# A helical minibinder against a bacterial nucleoside 2-deoxyribosyltransferase

A serine at the very end of a helix marked this site on a bacterial nucleoside 2-deoxyribosyltransferase, offering a partner both its hydroxyl and its backbone. Beside it lay a short loop, the enzyme's N-terminus and the face of a long helix. The binder was a helical protein of 66 residues.

Target sequence: MRLYIACGLTHVPRHKFSSYTEFIHQLAQALQASGAEVRYALKDSDPQLAQRPLSDRARLCYAWDREMVEWADAVIGEATYASTGLGIELQIATQKATPIILCFQRKEENRVAEAEYLNPDNTHHHLQIGEGYVTLMALGLPTIFKVVGYATEDEAVQSILHATTLITIQQYNRTQSSQSTGDLGRV

Starting binder sequence: DDDDFDIDEIIAFLQEGAGSRDDMIEILVPLLRQLRKAEKKTGPNSPKFKRLMSMLQELLEILENN

In silico complex, binder last:
């Protein structure tokens, strides 16, 4: 089973960066120990990217990250920190009909409360954020298999392992259903 | 390597009142590893793969009902 861990690093607070990247490594290690092939966005977008002209790096970064998503049988979207790149990766997975495990840490410090504000033209606007952890646009993706709001990193690893197991069983059961119902017509 | 886990031993462990959720989760990772290794080595239609899949489904039913 091929798993891609998509996460946003750009907006991780500096004091949380080491602990967050350590969590992503631990998650990857747990998934690898379960016999999955794992790739993740932290380290190796494109091993040749630093050797490319600056003007090409954005295009090549996109092409490489798209290739990671397209390679995966399932995408783990770690959405604790906001990321435009993560949103693009999740949309690519959706267009490929790839199941998404969307996960985020449930801490009050990460939660954005609903707010009302006045536009310069005196119109009222409500900030639409659902529960305040992940944007409604991401939560509405049609290929979301499971949403994992976790309190602890151990809970996250266990819940994601469980979700990957359910995906594995679902794919196996579909194959068995097709073999049971369709084999008569395949000569 | 084919016998890293004794399937009958794991089923017996679960049936004998290995009741903790943590114990069942500790079995999940190596069971998945053996399942995915068997898929690579012998394919998803092999007897070994089918036994491991059946056992995985049983483990998940126990976890979901607890």
């Amino acid at each position: 089973m091929r798993l891609y861990i998509a996460c946003g690093l750009t907006h991780v607070p500096r004091h949380k960066f080491s602990s967050y990247t350590e969590f992503i490594h631990q998650l990857a290690q747990a998934l690898q120990a379960s016999g999955a092939e794992v790739r993740y966005a932290l380290k190796d977008s494109d091993p040749q990217l630093a050797q490319r002209p600056l003007s090409d790096r954005a295009r090549l970064c996109y092409a490489w990250d798209r290739e990671m998503v397209e390679w995966a049988d399932a995408v783990i979207g770690e959405a604790t920190y906001a990321s435009t790149g993560l949103g693009i990766e999740l949309q690519i997975a959706t267009q490929k009909a790839t199941p998404i495990i969307l996960c985020f840490q449930r801490k009050e410090e990460n939660r954005v409360a609903e707010a009302e504000y006045l536009n310069p033209d005196n119109t009222h606007h409500h900030l639409q954020i659902g529960e305040g952890y992940v944007t409604l646009m991401a939560l509405g993706l049609p290929t979301i298999f499971k949403v994992v709001g976790y309190a602890t990193e151990d809970e996250a690893v266990q819940s994601i392992l469980h979700a990957t197991t359910l995906i594995t069983i679902q794919q196996y059961n579909r194959t068995q259903s097709s073999q049971s119902t369709g084999d008569l017509g395949r000569v | 390597d084919d016998d890293d886990f004794d399937i009958d031993e794991i089923i017996a462990f679960l049936q004998e009142g290995a009741g903790s959720r943590d114990d069942m989760i500790e079995i999940l990772v190596p069971l998945l590893r053996q399942l995915r290794k068997a898929e690579k080595k012998t394919g998803p239609n092999s007897p070994k793969f089918k036994r491991l899949m059946s056992m995985l489904q049983e483990l998940l039913e126990i976890l979901e009902n607890n």

All structures and changes in binding described here were predicted by computer, and none was measured.

Initially, the binder's second helix met that serine, Ser34, and reached across to the target's long helix, while its third helix lay along the target's Thr165, Ile169 and Tyr172. Each design was made from, and compared with, the best so far, called the parent sequence. Mutations were always in the binder.

## The pocket beside the target's N-terminus

The first design combined tyrosine in place of Arg36, methionine in place of Gln57 and isoleucine in place of Leu60. Predicted binding was essentially unchanged, and the parent sequence stayed. Arginine had rested against the target's Met1, Gly35 and Ala36, hydrogen-bonding to Ser34 and Thr168. Tyrosine filled the same space and kept the bond to Thr168, but not those to Ser34. Elsewhere, methionine reached the target's Tyr172, and new hydrogen bonds formed to its Gln158 and His162, so gains may have balanced losses.

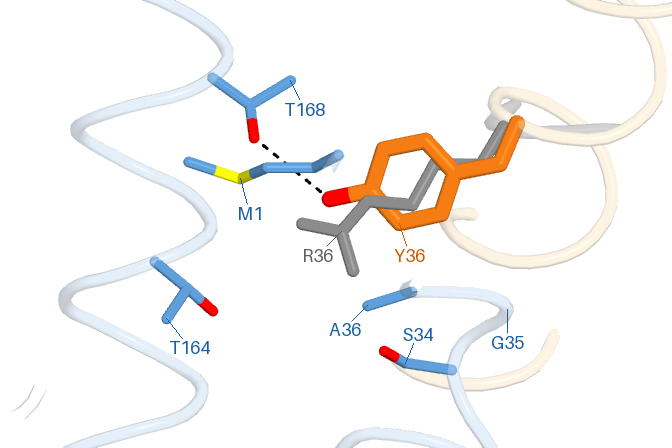
Tyrosine (orange) in place of Arg36 (gray), with the target's residues in blue, including Met1, Ser34 and Thr168. Throughout, dashed lines are the polar contacts of just the one model drawn; the description keeps to bonds found in a majority of the models.

With phenylalanine in place of Arg36 as the only mutation, predicted affinity decreased. The ring touched the same target residues but could not reproduce arginine's hydrogen bonds to Ser34 and Thr168, the likely cost. Arginine was retained.

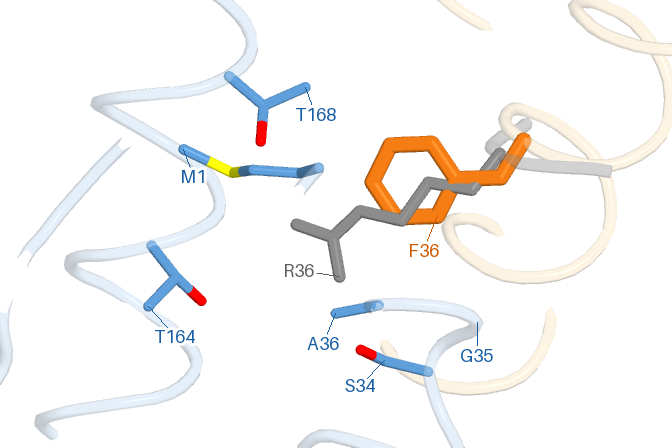
Phenylalanine in place of Arg36, among the target's Met1, Ser34, Gly35, Ala36 and Thr168.

## The middle and margins of the interface

Histidine in place of Leu32 had a strongly negative predicted effect. Leucine had bridged the target's Ser34 and Thr165, and with histidine the binder could not be placed reliably. A rigid, polar ring probably fitted poorly in this space between helices.

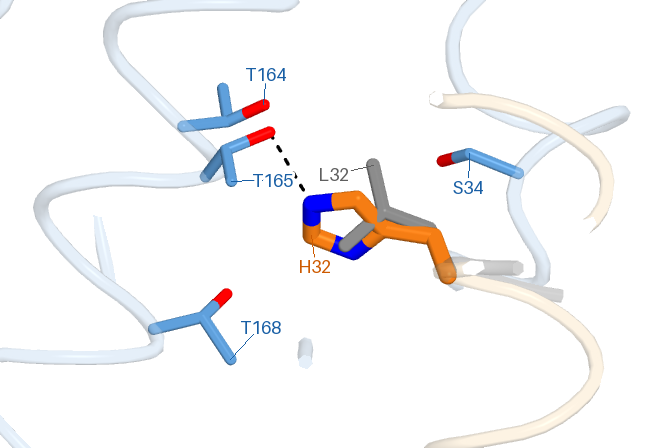
Histidine in place of Leu32, near the target's Ser34, Thr165 and Thr168.

Valine in place of Lys50 left predicted binding much as it was, and lysine stayed. Either side chain only grazed the target's Tyr172, so there was apparently little to gain or lose.

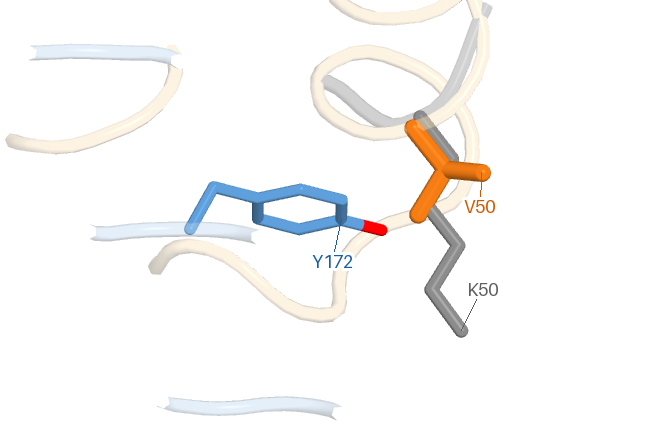
Valine in place of Lys50, beside the target's Tyr172.

Predicted affinity decreased sharply with lysine in place of Val29. Valine had nestled against the target's Ala33, Ser34 and Leu161, whereas the lysine design yielded no dependable complex. This largely nonpolar patch presumably could not accommodate a long, charged side chain.

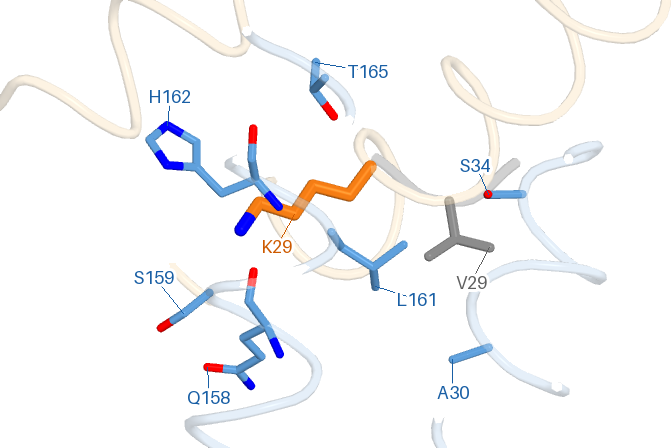
Lysine in place of Val29, overlaid on the parent's pose near the target's Ser34, Leu161 and His162.

For serine in place of Ile25, the predicted effect was about neutral, and the mutation was not adopted. Isoleucine had leaned on the target's Gln158, and serine hydrogen-bonded to it instead. Glutamine offers both methylene groups and an amide, which may explain why either partner served.

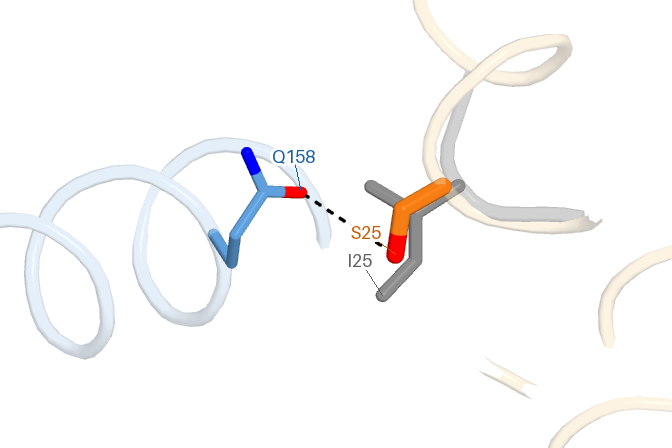
Serine in place of Ile25, next to the target's Gln158.

Valine in place of Leu32 reduced predicted binding. The shorter side chain still met the target's Thr165 but no longer reached Ser34. The binder's Ile25 also lost the target's Gln158, and its Val29 lost Ala33 and Leu161, suggesting that leucine helped seat the whole helix.

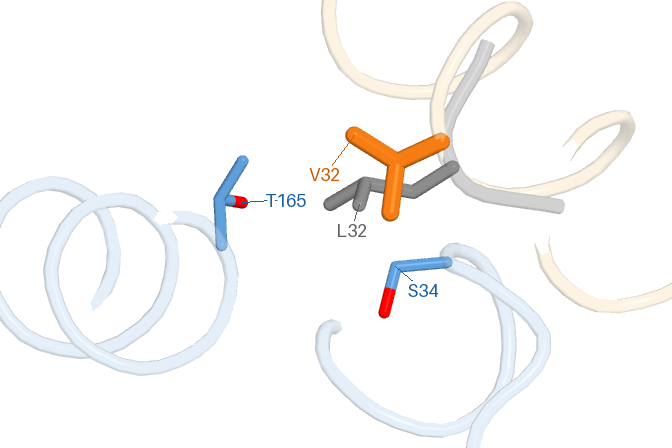
Valine in place of Leu32, with the target's Ser34 and Thr165.

The next design carried alanine in place of Leu32, glutamine in place of Arg33 and glutamate in place of Leu56. Predicted affinity decreased greatly, and the binder's position became uncertain. In the parent, Leu32 and Arg33 had met the target's Ser34, while Leu56 covered its Thr165 and Ile169. Shrinking one leucine and putting a charge in place of the other were plausible causes, although the mutations could not be judged separately.

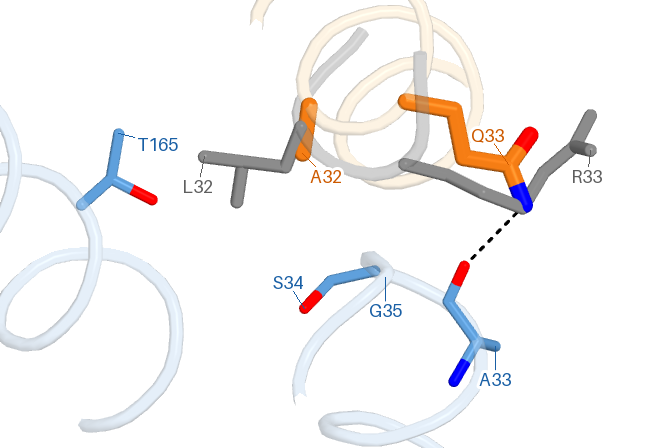
Glutamine in place of Arg33 and alanine in place of Leu32, near the target's Ala33, Ser34, Gly35 and Thr165.

## The second helix and the loop beyond it

Leucine in place of Pro30 improved predicted binding, and this design became the parent sequence. Neither residue made lasting contact with the target, so contacts did not explain the gain. Proline lacks the amide hydrogen needed for regular helical bonding, and leucine may have steadied the helix carrying the binder's Val29, Leu32 and Arg33.

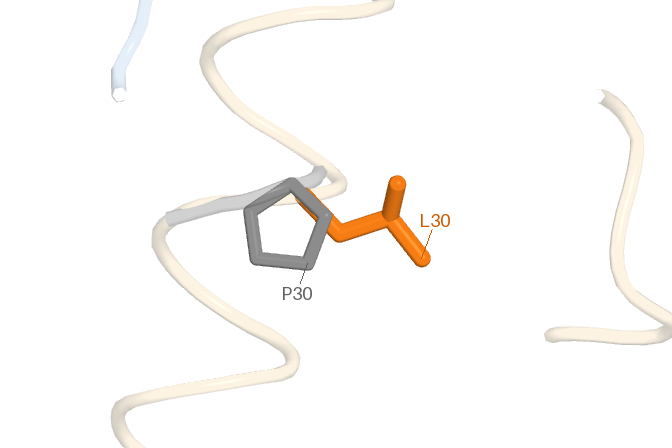
Leucine in place of Pro30, with no target residue near enough to be drawn.

On this parent, the predicted effect of glutamine in place of Leu28 was negative. Leucine had pressed against the target's Thr165, whereas glutamine only brushed Leu161, His162 and Thr165. The polar amide seemed a poor substitute for a close hydrophobic contact.

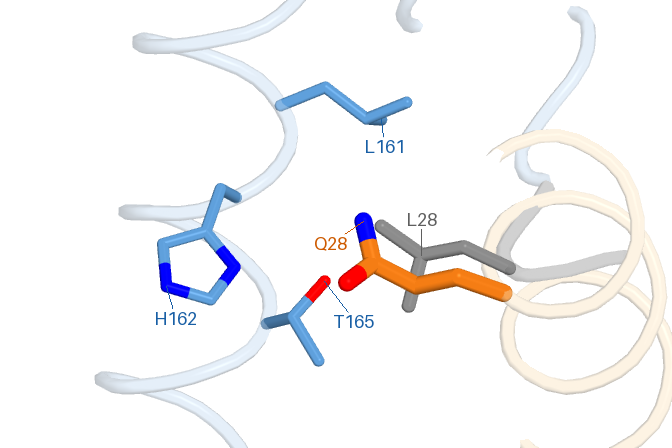
Glutamine in place of Leu28, facing the target's Leu161, His162 and Thr165.

With glutamine in place of Pro44, predicted binding was greatly reduced. This loop proline had scarcely reached the target's Tyr172, too slight a contact to explain why no convincing complex emerged. Its rigidity may have shaped the turn that aligned the second and third helices.

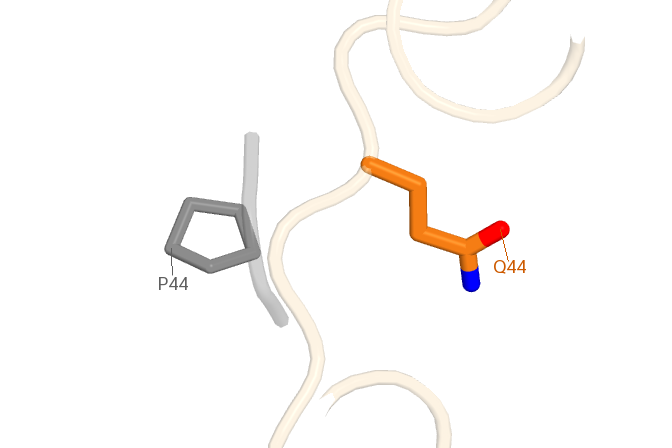
Glutamine in place of Pro44, overlaid on the parent's pose, with no target residue close enough to show.

Alanine in place of Val29 decreased predicted affinity. Valine's contacts with the target's Ala33, Ser34 and Leu161 dwindled to a faint touch on Ser34. In this parent, a lone methyl group apparently left the patch underfilled.

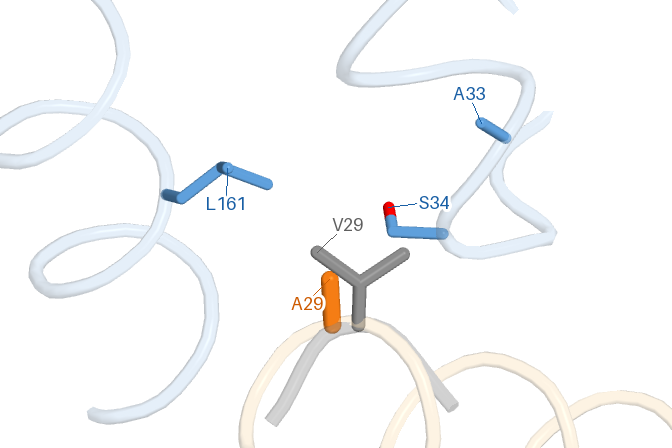
Alanine in place of Val29, opposite the target's Ala33, Ser34 and Leu161.

## Around the target's Ser34 and Tyr172

Tyrosine in place of Arg36, now without its earlier companions, had a negative predicted effect. It again hydrogen-bonded to the target's Thr168 but gave up arginine's bonds to Ser34, and it lost contact with Ala36. The binder's Leu35 and Glu39 newly touched the target's Tyr172, evidently without making up the difference.

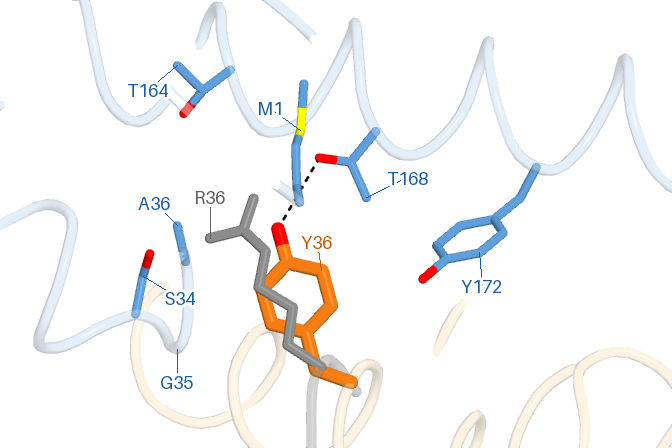
Tyrosine in place of Arg36, with the target's Met1, Ser34, Thr168 and Tyr172.

Glutamate in place of Met53 brought a large decrease in predicted affinity. Methionine had spanned the target's Ile169 and Tyr172, but glutamate reached only Ile169, and new contacts elsewhere did not compensate. Holding a carboxylate against this hydrophobic surface probably cost it favorable interactions with water.

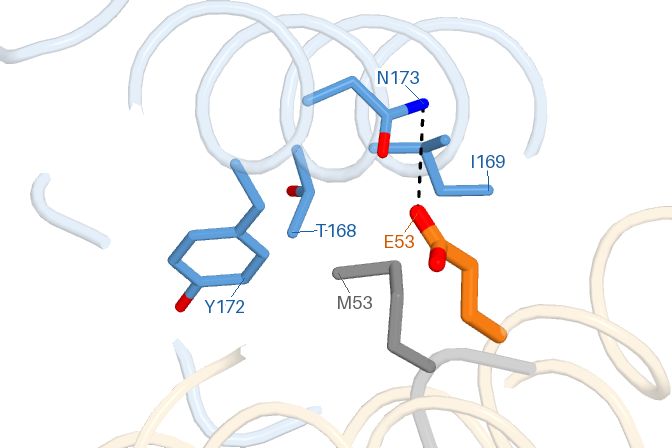
Glutamate in place of Met53, near the target's Ile169, Tyr172 and Asn173.

Another design brought together leucine in place of Arg33, glutamine in place of Asn45 and methionine in place of Phe49. The predicted effect was strongly negative, and no trustworthy arrangement of the two proteins was found. In the parent, Arg33 had met the target's Ser34, Asn45 had skimmed its Gln176 and Gln179, and Phe49 had lain against its Tyr172. Losing that aromatic pairing may have mattered, but no design tested it alone.

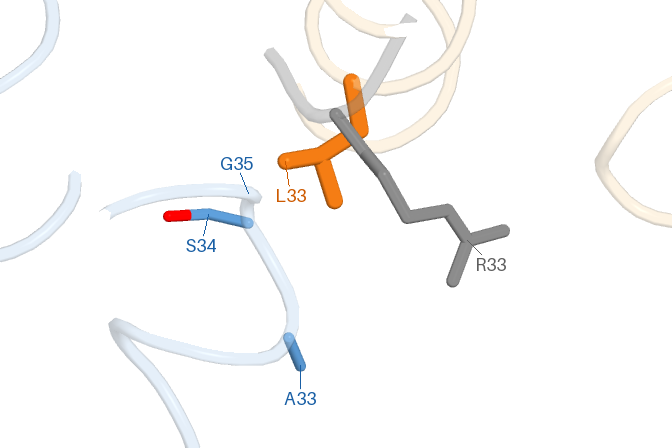
Leucine in place of Arg33, overlaid on the parent's pose by the target's Ala33, Ser34 and Gly35.

Predicted binding was nearly unchanged by aspartate in place of Arg33, and the parent sequence stood. Despite the reversed charge, the backbone hydrogen bond to the target's Ser34 persisted, and aspartate also touched Gly35. This position appeared to contribute mainly through its backbone.

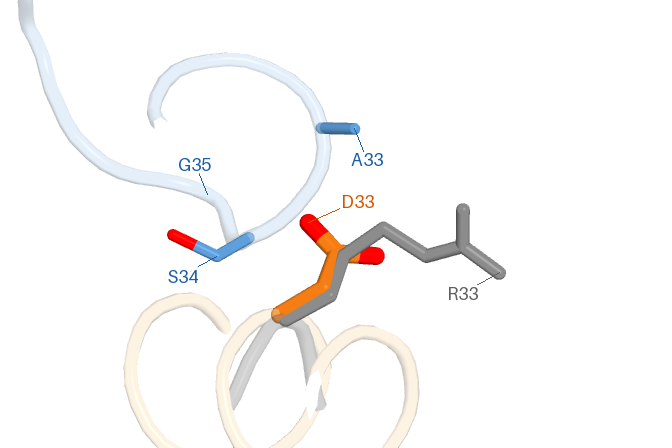
Aspartate in place of Arg33, beside the target's Ala33, Ser34 and Gly35.

## The target's His162, Leu161 and their surroundings

Tyrosine in place of Ile25, phenylalanine in place of Arg36 and alanine in place of Leu60 were introduced together. Predicted affinity increased, and all three passed into a new parent sequence. Tyrosine kept the contact with the target's Gln158 and extended to His162. Alanine gave up leucine's contacts with Thr165 and Ile169, but its backbone hydrogen-bonded to His162, which the binder's Leu63 now also touched. Phenylalanine occupied the pocket by the target's Met1 without hydrogen bonds. Since it had reduced predicted binding on its own in the starting design, the new contacts around His162 were a likelier source of the gain, though no mutation could be credited individually.

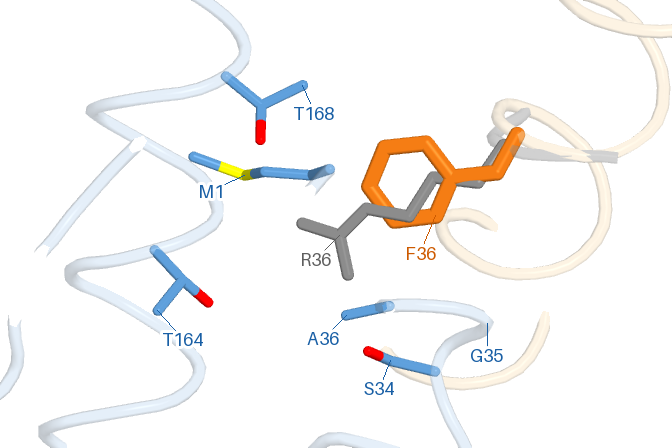
Phenylalanine in place of Arg36, surrounded by the target's Met1, Ser34, Gly35, Ala36 and Thr168.

When alanine in place of Val29 was tried on this parent, predicted binding was about the same, and valine was kept. Alanine lost the target's Ala33 and Leu161 but stayed in contact with Ser34. The binder's Leu32 gained the target's Thr165 and its Arg33 gained Gly35, while its Tyr25 lost His162. A small repositioning may have absorbed a mutation that had been costly in the earlier parent.

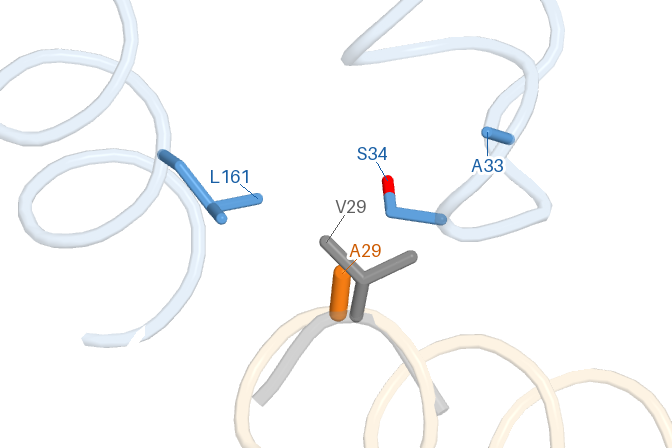
Alanine in place of Val29, with the target's Ala33, Ser34 and Leu161.

## The interface as a whole

The best design differed from the start by tyrosine in place of Ile25, leucine in place of Pro30, phenylalanine in place of Arg36 and alanine in place of Leu60. Its predicted binding was greatly improved over the start, and its interface was modelled with confidence.

Final binder sequence: DDDDFDIDEIIAFLQEGAGSRDDMYEILVLLLRQLFKAEKKTGPNSPKFKRLMSMLQELAEILENN

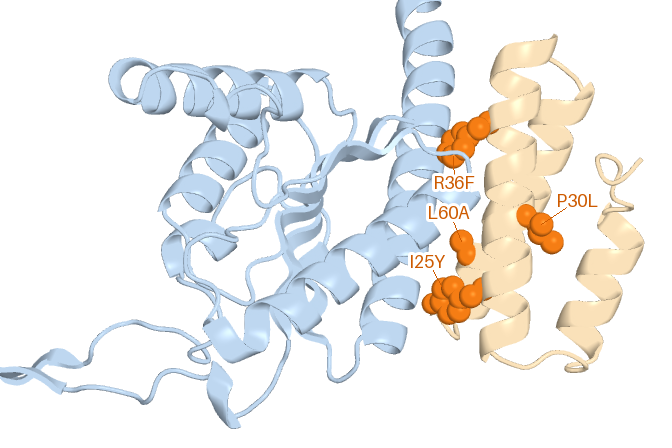
The final complex, with the target in pale blue, the binder in pale orange and the side chains that differ from the start as orange spheres.

The predictions favored a hydrophobic middle to the interface. On the binder, that meant leucine at 28 against the target's Leu161 and Thr165, leucine at 32 reaching Ser34, and a compact nonpolar residue at 29, with valine safer than alanine. Methionine at 53 suited the target's Ile169 and Tyr172. The binder's Phe49 and Leu56 continued this surface, although they were changed only in combinations.

Toward the edges, the predictions allowed more choice. Binder position 33 made its backbone bond to the target's Ser34 with either charge, and position 50 accepted lysine or valine. At 36, arginine was favored over an aromatic ring introduced alone. The best design nevertheless carried phenylalanine there, together with tyrosine at 25 and alanine at 60, which both engaged the target's His162.

The binder's own shape also seemed to count, as the predictions preferred leucine to proline within the helix at 30, yet proline to glutamine in the loop at 44. They argued against replacing that loop proline, shortening Leu32, or putting polar or charged side chains at binder positions 28, 29, 32 and 53.